The target, a helix-turn-helix transcriptional regulator from Lacticaseibacillus: DNHVIAIRQALSTLFTEAVEKAQNDAVQRERYLMKKEVCAYLKISNNTLDKWLRLGLPRINVCGTVRYDRVAIDQWVQTRMERW

The starting nanobody, numbered sequentially along its chain: QVQLQESGGGLVQPGGSLRLSCAASGSSFVLLGAGWYRQAPGKQREQVATIDYDGDTDYADSVKGRFTISRDNAKNTVYLQMNSLKPEDTAVYYCNAHALIRGRGPRDSWGQGTQVTVSS

Folding the sequences together gives this model.
């Protein structure tokens, strides 16, 4: 029956799109961290993170909301590893 | 991979002292943080002391004033000085290291554990 086939295809498409959105949302949450999450990720104290911010650790400040890009942080810390 | 080698455990009388060492080795890593954890029989593993890259420390309330964590970055070694030991400090002590490995981001490593026994 053509109507049943069309309904199944539409449901499959909606499910696929929902799964892709959920996966993308999860990636965004793991990548963009709050300050306390950066401390947990690197296992450093808030005092150490404040020092690293003064030394140039990257952050994103959009309309008063501060977030930290995990990829940029990894690169910054790796660069310091090469200096030390 | 970062490998951890613990030493310094043993049997000691109440009131005695021990110094645990944890040497980290591997290729191309930075020791971001490290800590000592302990697990007594039948209990969950608990944090004893941690130290981060810049030397900031945190201690469990039960060991404050008696235990001191320190690090020697040149040797990639972390120490736990344990003074005024009590029978309730008896446990297997595990070293944990949080290391940035080139190209892979931060990773946790655990030591094999060293037994500390405080008994008359």
């Amino acid at each position: 029956d053509n109507h049943v086939i069309a309904i199944r295809q539409a449901l499959s498409t909606l499910f696929t799109e929902a799964v892709e959105k959920a996966q993308n949302d999860a990636v965004q949450r793991e990548r963009y961290l709050m300050k306390k999450e950066v401390c947990a990720y690197l296992k450093i104290s808030n005092n150490t993170l404040d020092k690293w911010l003064r030394l140039g650790l990257p952050r994103i400040n959009v309309c008063g909301t501060v977030r930290y890009d995990r990829v940029a942080i990894d690169q910054w810390v790796q660069t310091r590893m090469e200096r030390w | 991979q970062v490998q951890l080698q613990e030493s310094g455990g043993g049997l000691v009388q109440p009131g005695g002292s021990l110094r645990l060492s944890c040497a980290a080795s591997g290729s191309s890593f930075v020791l971001l943080g490290a800590g000592w954890y302990r697990q007594a029989p039948g209990k969950q593993r608990e944090q004893v002391a941690t130290i981060d890259y810049d030397g900031d420390t945190d201690y469990a309330d039960s060991v404050k004033g008696r235990f001191t964590i320190s690090r020697d970055n040149a040797k990639n070694t972390v120490y736990l000085q344990m003074n005024s030991l009590k029978p309730e400090d008896t446990a297997v002590y595990y070293c944990n290291a949080h290391a940035l490995i080139r190209g892979r981001g931060p990773r946790d490593s655990w030591g094999q554990g060293t037994q500390v026994t405080v008994s008359s």

The starting site centred on the target's Y41–S45 stretch and the helical surfaces nearby. From the nanobody, CDR1 touched L42 and M81, CDR2 lay against T48, K51 and W52, and CDR3 reached from Y41 across to V77, Q78 and E82. All structures and binding outcomes here were computed, and none was measured.

The first step, H98D in CDR3, was predicted to come out behind the starting design. The histidine had hydrogen-bonded to the backbone of the target's Y41 and rested on L42 and K43. Aspartate lacks both the ring and a side-chain donor, and no reliable pose emerged.

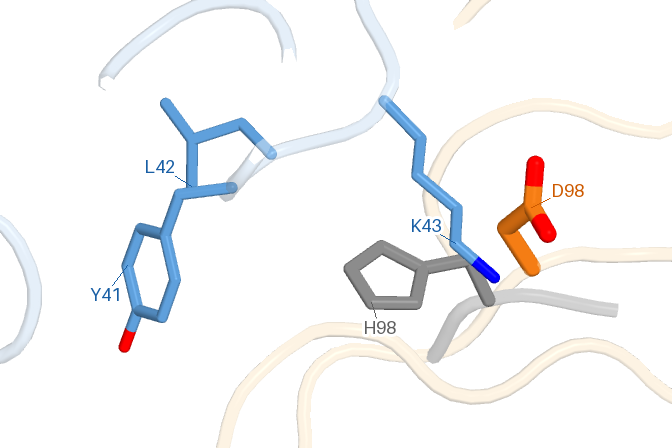
H98D beside the target's Y41, L42 and K43, with the old side chain gray, the new one orange and target residues blue. Each close-up shows one of several predicted models, with close polar atoms joined by dashes; the text goes by what most predictions agree on, which may be fewer bonds.

For Y53E in CDR2, the computed result was a loss relative to the start. The tyrosine had lain against the target's W52 and W84. A carboxylate is a poor partner for tryptophan faces, which may be why the placement became uncertain.

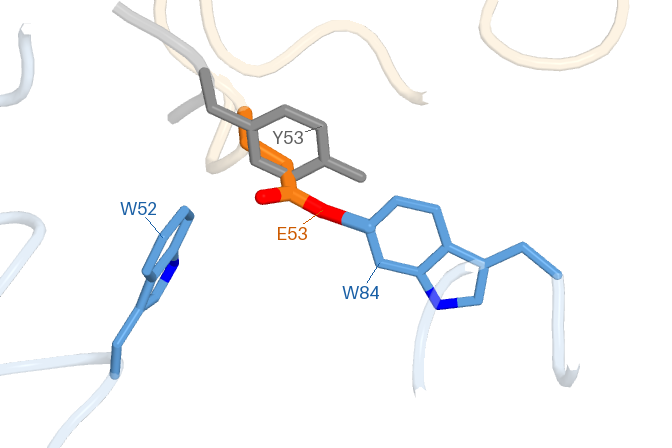
Y53E with the target's W52 and W84.

Following G33D in CDR1, predicted binding was reduced. The glycine had only grazed the target's K43. An acid near that lysine looks attractive on paper, but the model offered no dependable complex in which they paired.

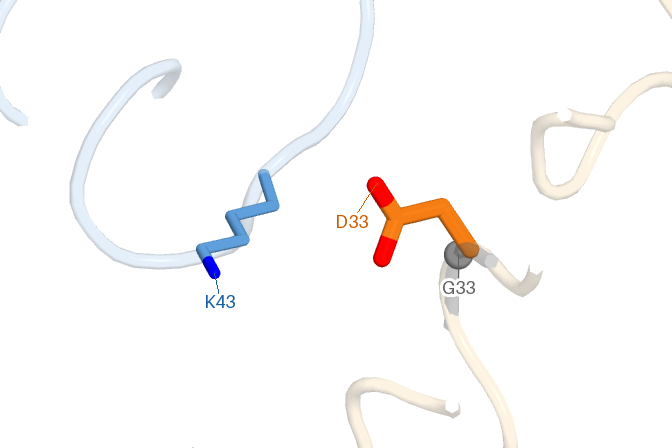
G33D next to the target's K43.

D108W in CDR3 probably impaired binding, by the calculation. It replaced a salt bridge to the target's K43 with a bulky indole, for which no convincing arrangement was found.

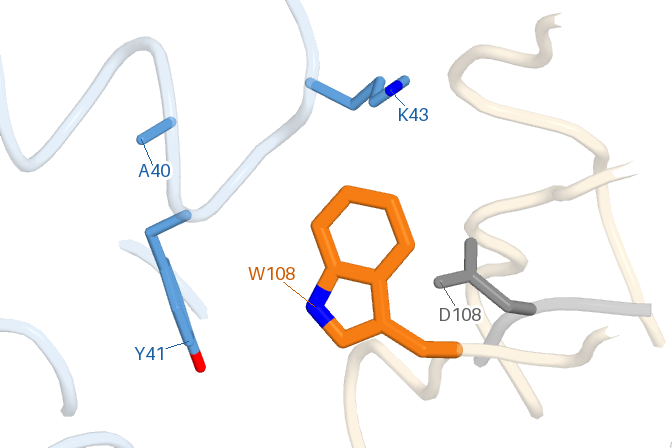
D108W near the target's A40, Y41 and K43.

With I101Q in CDR3, predicted recognition continued essentially unaltered. Both side chains merely brushed the target's Q78, so this position seemed to contribute little. The starting design was kept.

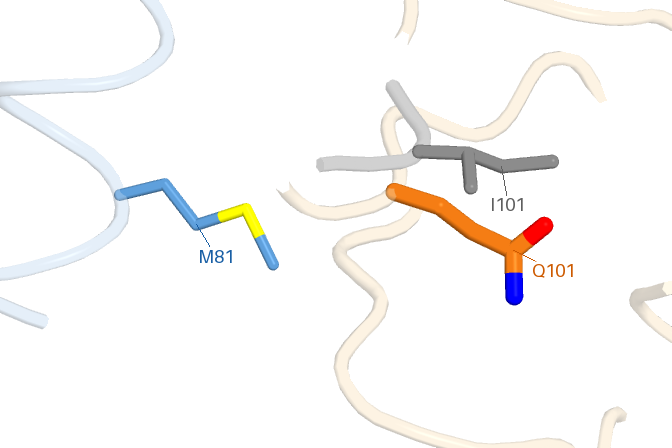
I101Q with the target's M81.

G33N was predicted to come out ahead, and became the best design so far. Asparagine packed against the target's K43 and hydrogen-bonded to its backbone. Aspartate is nearly the same size, so the likely advantage lay in the neutral amide, which can donate a hydrogen bond.

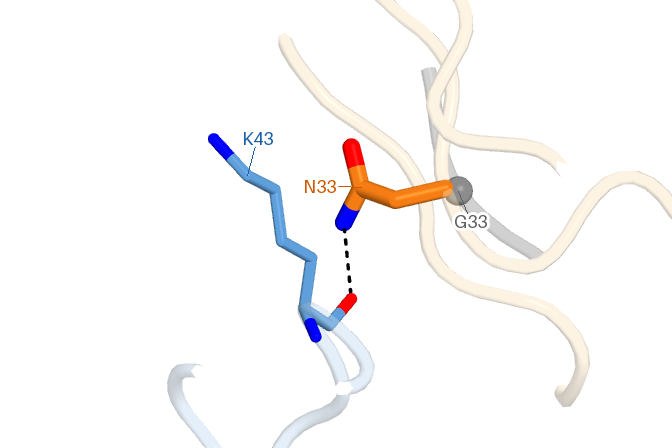
G33N beside the target's K43.

For L32F/D108S, the computed result was a large loss relative to the G33N design, with no trustworthy pose. The pair enlarged the CDR1 residue resting on the target's L42 and removed the salt bridge to K43, so the blame could not be apportioned.

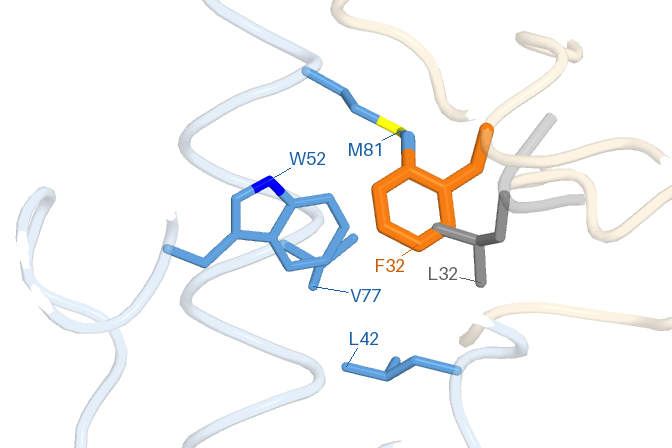
L32F among the target's L42, W52, V77 and M81.

Following H98Q, predicted binding was sharply reduced. Glutamine could in principle donate a hydrogen bond to the target's Y41 backbone, yet the docking was unresolved. The flat ring against L42 and K43 may have mattered too.

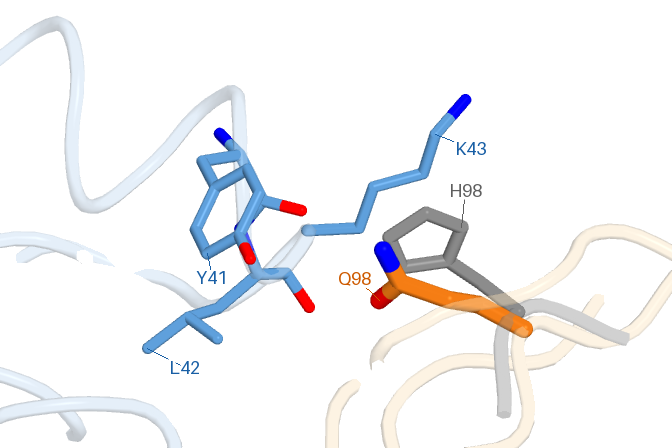
H98Q laid onto the earlier design's pose, by the target's Y41, L42 and K43.

G103K in CDR3 probably impaired binding severely, the model settling on no clear pose. Glycine had scarcely met the target's Q78, so the contacts explain little. The loop may have needed its backbone freedom.

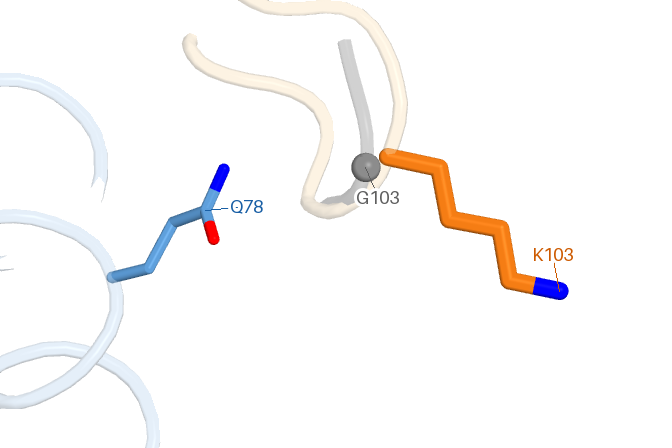
G103K laid onto the earlier design's pose, near the target's Q78.

With D54L in CDR2, predicted recognition deteriorated badly. Aspartate had packed on the target's T48 and K51 and formed a salt bridge with the lysine. Leucine cannot pair with that charge, a plausible reason the complex became ill-defined.

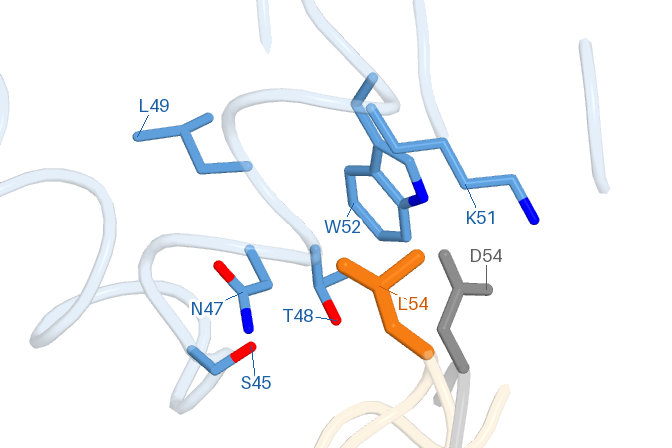
D54L laid onto the earlier design's pose, near the target's T48, K51 and W52.

L32D was predicted to fall far behind the best design so far. It put a charge where leucine had met the target's L42. Burying a carboxylate there would presumably be costly, and no credible pose remained.

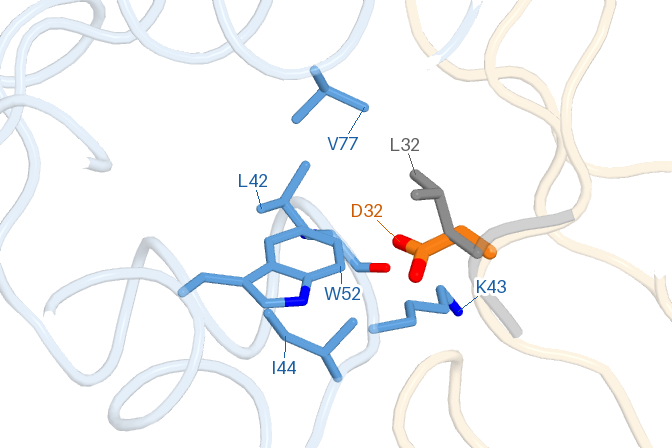
L32D laid onto the earlier design's pose, near the target's L42, I44, W52 and V77.

For D108E, the computed result was a loss. Glutamate kept the charge that had paired with the target's K43, but the nanobody could not be placed reliably. Negative charge alone was apparently not enough.

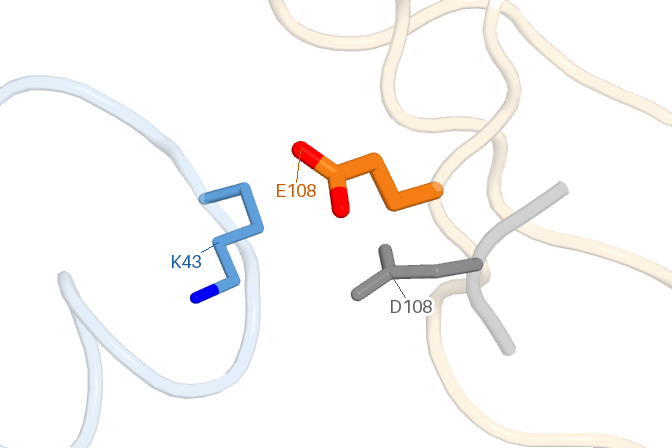
D108E beside the target's K43.

Following H98I, predicted binding was greatly reduced and the pose uncertain. Isoleucine offered a hydrophobic surface to the target's L42 but no side-chain hydrogen bond to Y41. Together with aspartate and glutamine, it suggested that the site wanted histidine's combination of ring and donor.

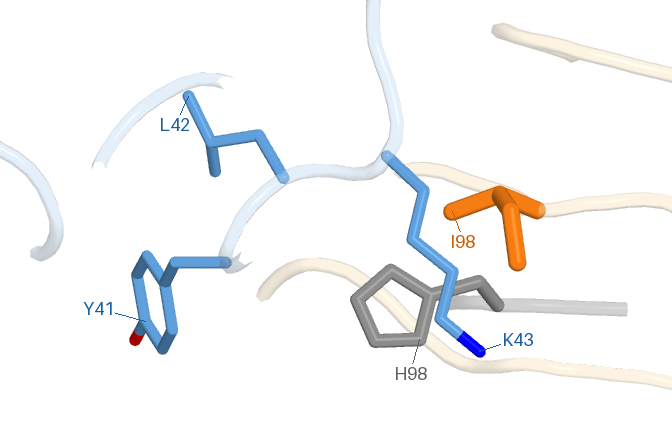
H98I with the target's Y41, L42 and K43.

D108Y probably improved binding greatly, by the calculation, and was carried forward with G33N. The salt bridge went, but tyrosine packed on the target's Q23, N24, V27 and K43, and its backbone hydrogen-bonded to N24. The interface also spread along the target's N-terminal helix, with new hydrogen bonds from framework R45 to T16, framework Y94 to S12, and CDR3's N96 to Q23.

The ring seemed to bridge that helix and K43. Tryptophan had brought no such gain, perhaps because of its different shape, though it was tried without N33.

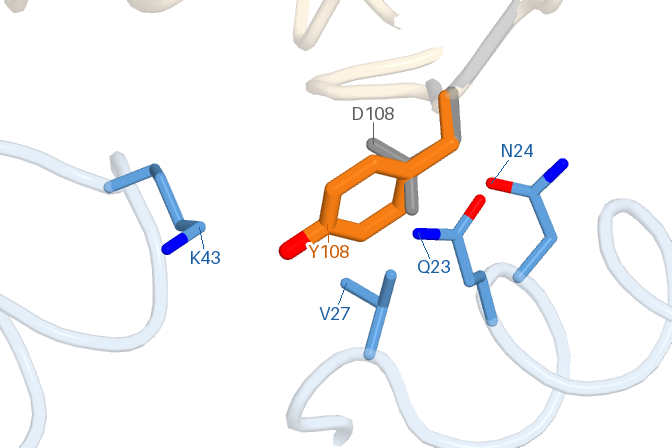
D108Y with the target's Q23, N24, V27 and K43, the old nanobody laid onto the new pose.

With Y53F, predicted recognition deteriorated steeply from the new best design. The tyrosine now lay on the target's W52 and M81, and removing just its hydroxyl left no dependable pose. No hydrogen bond from that group had been seen, so the contacts do not explain the loss.

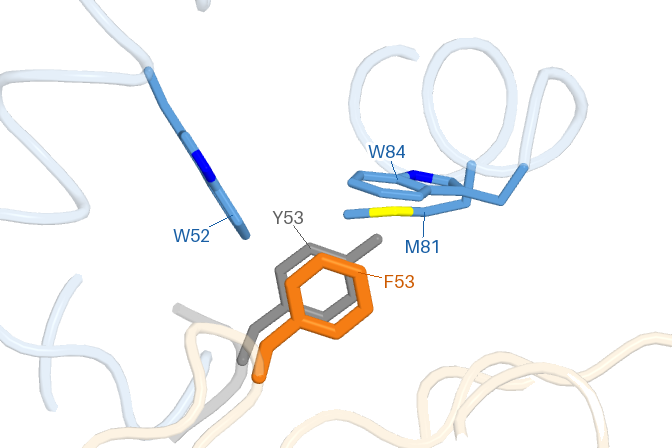
Y53F near the target's W52, M81 and W84.

D56S/N96A was predicted to come out far behind, without a settled pose. The nanobody's D56 had packed on and hydrogen-bonded to the target's S45, while N96 had bonded to Q23. Disturbing either could have been responsible.

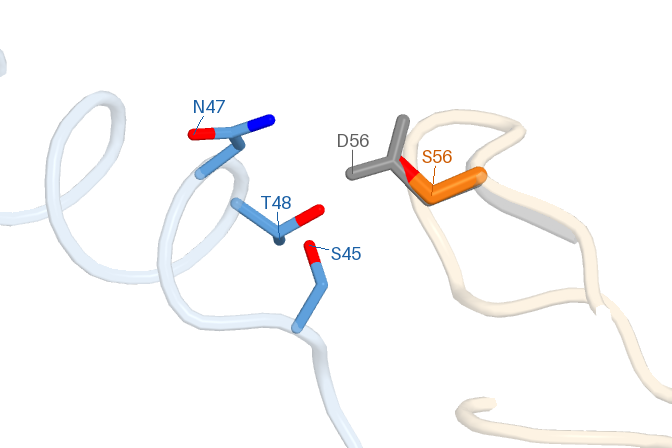
D56S laid onto the earlier design's pose, by the target's S45, N47 and T48.

For D54W/P106S, the computed result was a large loss, again with unclear docking. Tryptophan gave up the salt bridge to the target's K51, as leucine had, while serine replaced a CDR3 proline that rested on Y41. Their effects could not be separated.

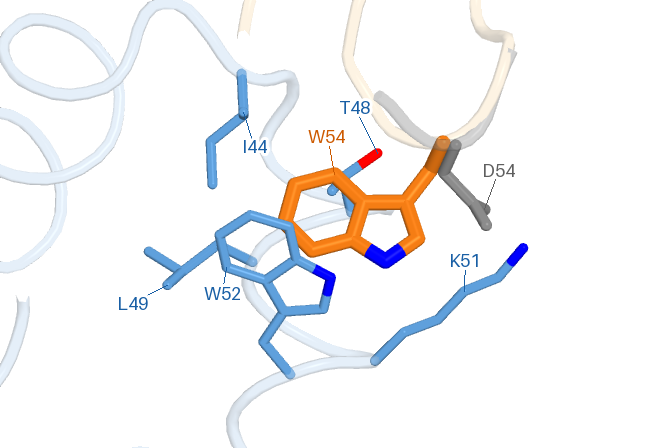
D54W laid onto the earlier design's pose, near the target's T48, K51 and W52.

Following Y53F/L100F, predicted binding was enhanced, and both mutations joined the best design so far. In CDR3, F100 kept leucine's contacts with the target's D74, V77 and Q78 and also reached L42 and M81, while F53 lay on T48, W52 and W84. The nanobody's D54 gained a hydrogen bond to T48, and its G103 backbone gained one to Q78. In exchange, N33 lost its bond to the K43 backbone, and D52 lost its hold on the target's I44 and S45 backbone.

Since Y53F alone had fared badly, L100F made the difference in this background, probably by filling the hydrophobic patch more completely. It was never tried with Y53 retained.

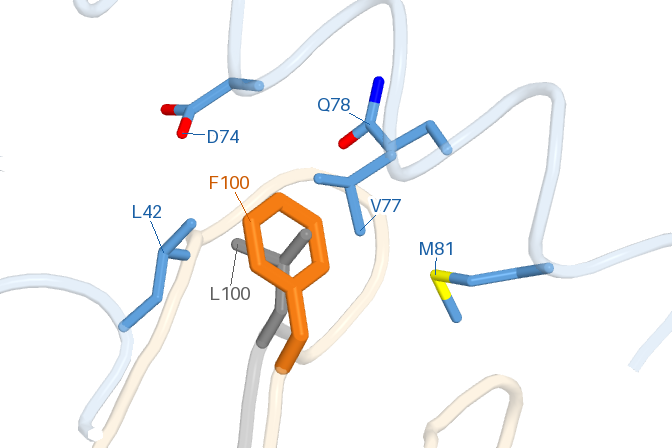
L100F among the target's L42, D74, V77, Q78 and M81.

V30F/S109G probably impaired binding severely, in a model whose pose shifted. In CDR1, F30 touched the target's M81 and W84 just as valine had, while G109 lost serine's faint contact with E20. The nanobody's N33 traded packing on K43 for its former backbone bond, and P106 picked up Q28 and L42, but R45 lost F15 and T16. Loosening the grip on that helix may explain the drop, though neither mutation was tested alone.

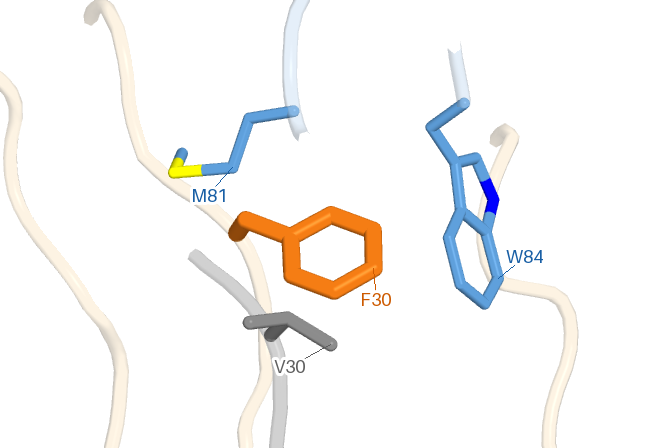
V30F against the target's M81 and W84.

The best design overall was G33N/Y53F/L100F/D108Y, predicted to bind far better than the start and with a confidently modelled interface: QVQLQESGGGLVQPGGSLRLSCAASGSSFVLLNAGWYRQAPGKQREQVATIDFDGDTDYADSVKGRFTISRDNAKNTVYLQMNSLKPEDTAVYYCNAHAFIRGRGPRYSWGQGTQVTVSS

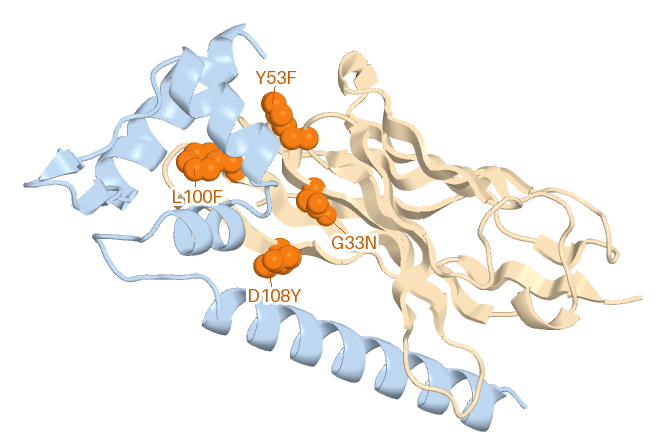
The final complex, with the target pale blue, the nanobody pale orange and the side chains that differ from the start as orange spheres.

The predictions favored a binder that covered both the original site and the target's N-terminal helix. Tyrosine at nanobody position 108 linked the two, supported by R45, Y94, N96 and W110 along the target's S12–Q23 face. Around the target's Y41–K43, they favored histidine at 98, a neutral amide at 33, leucine at 32 and the original proline at 106. The target's L42, V77 and M81 patch suited phenylalanine at 100, and its tryptophans suited an aromatic ring at 53, with phenylalanine favored only alongside F100. Aspartate at 54 complemented the target's T48 and K51.

The predictions argued against acids at nanobody positions 32, 33, 53 and 98, hydrophobic replacements at 54, lysine at 103, and glutamate or tryptophan at 108. Position 101 tolerated a polar substitution. Overall, they favored well-fitted rings over added charges, with the salt bridge to the target's K51 kept.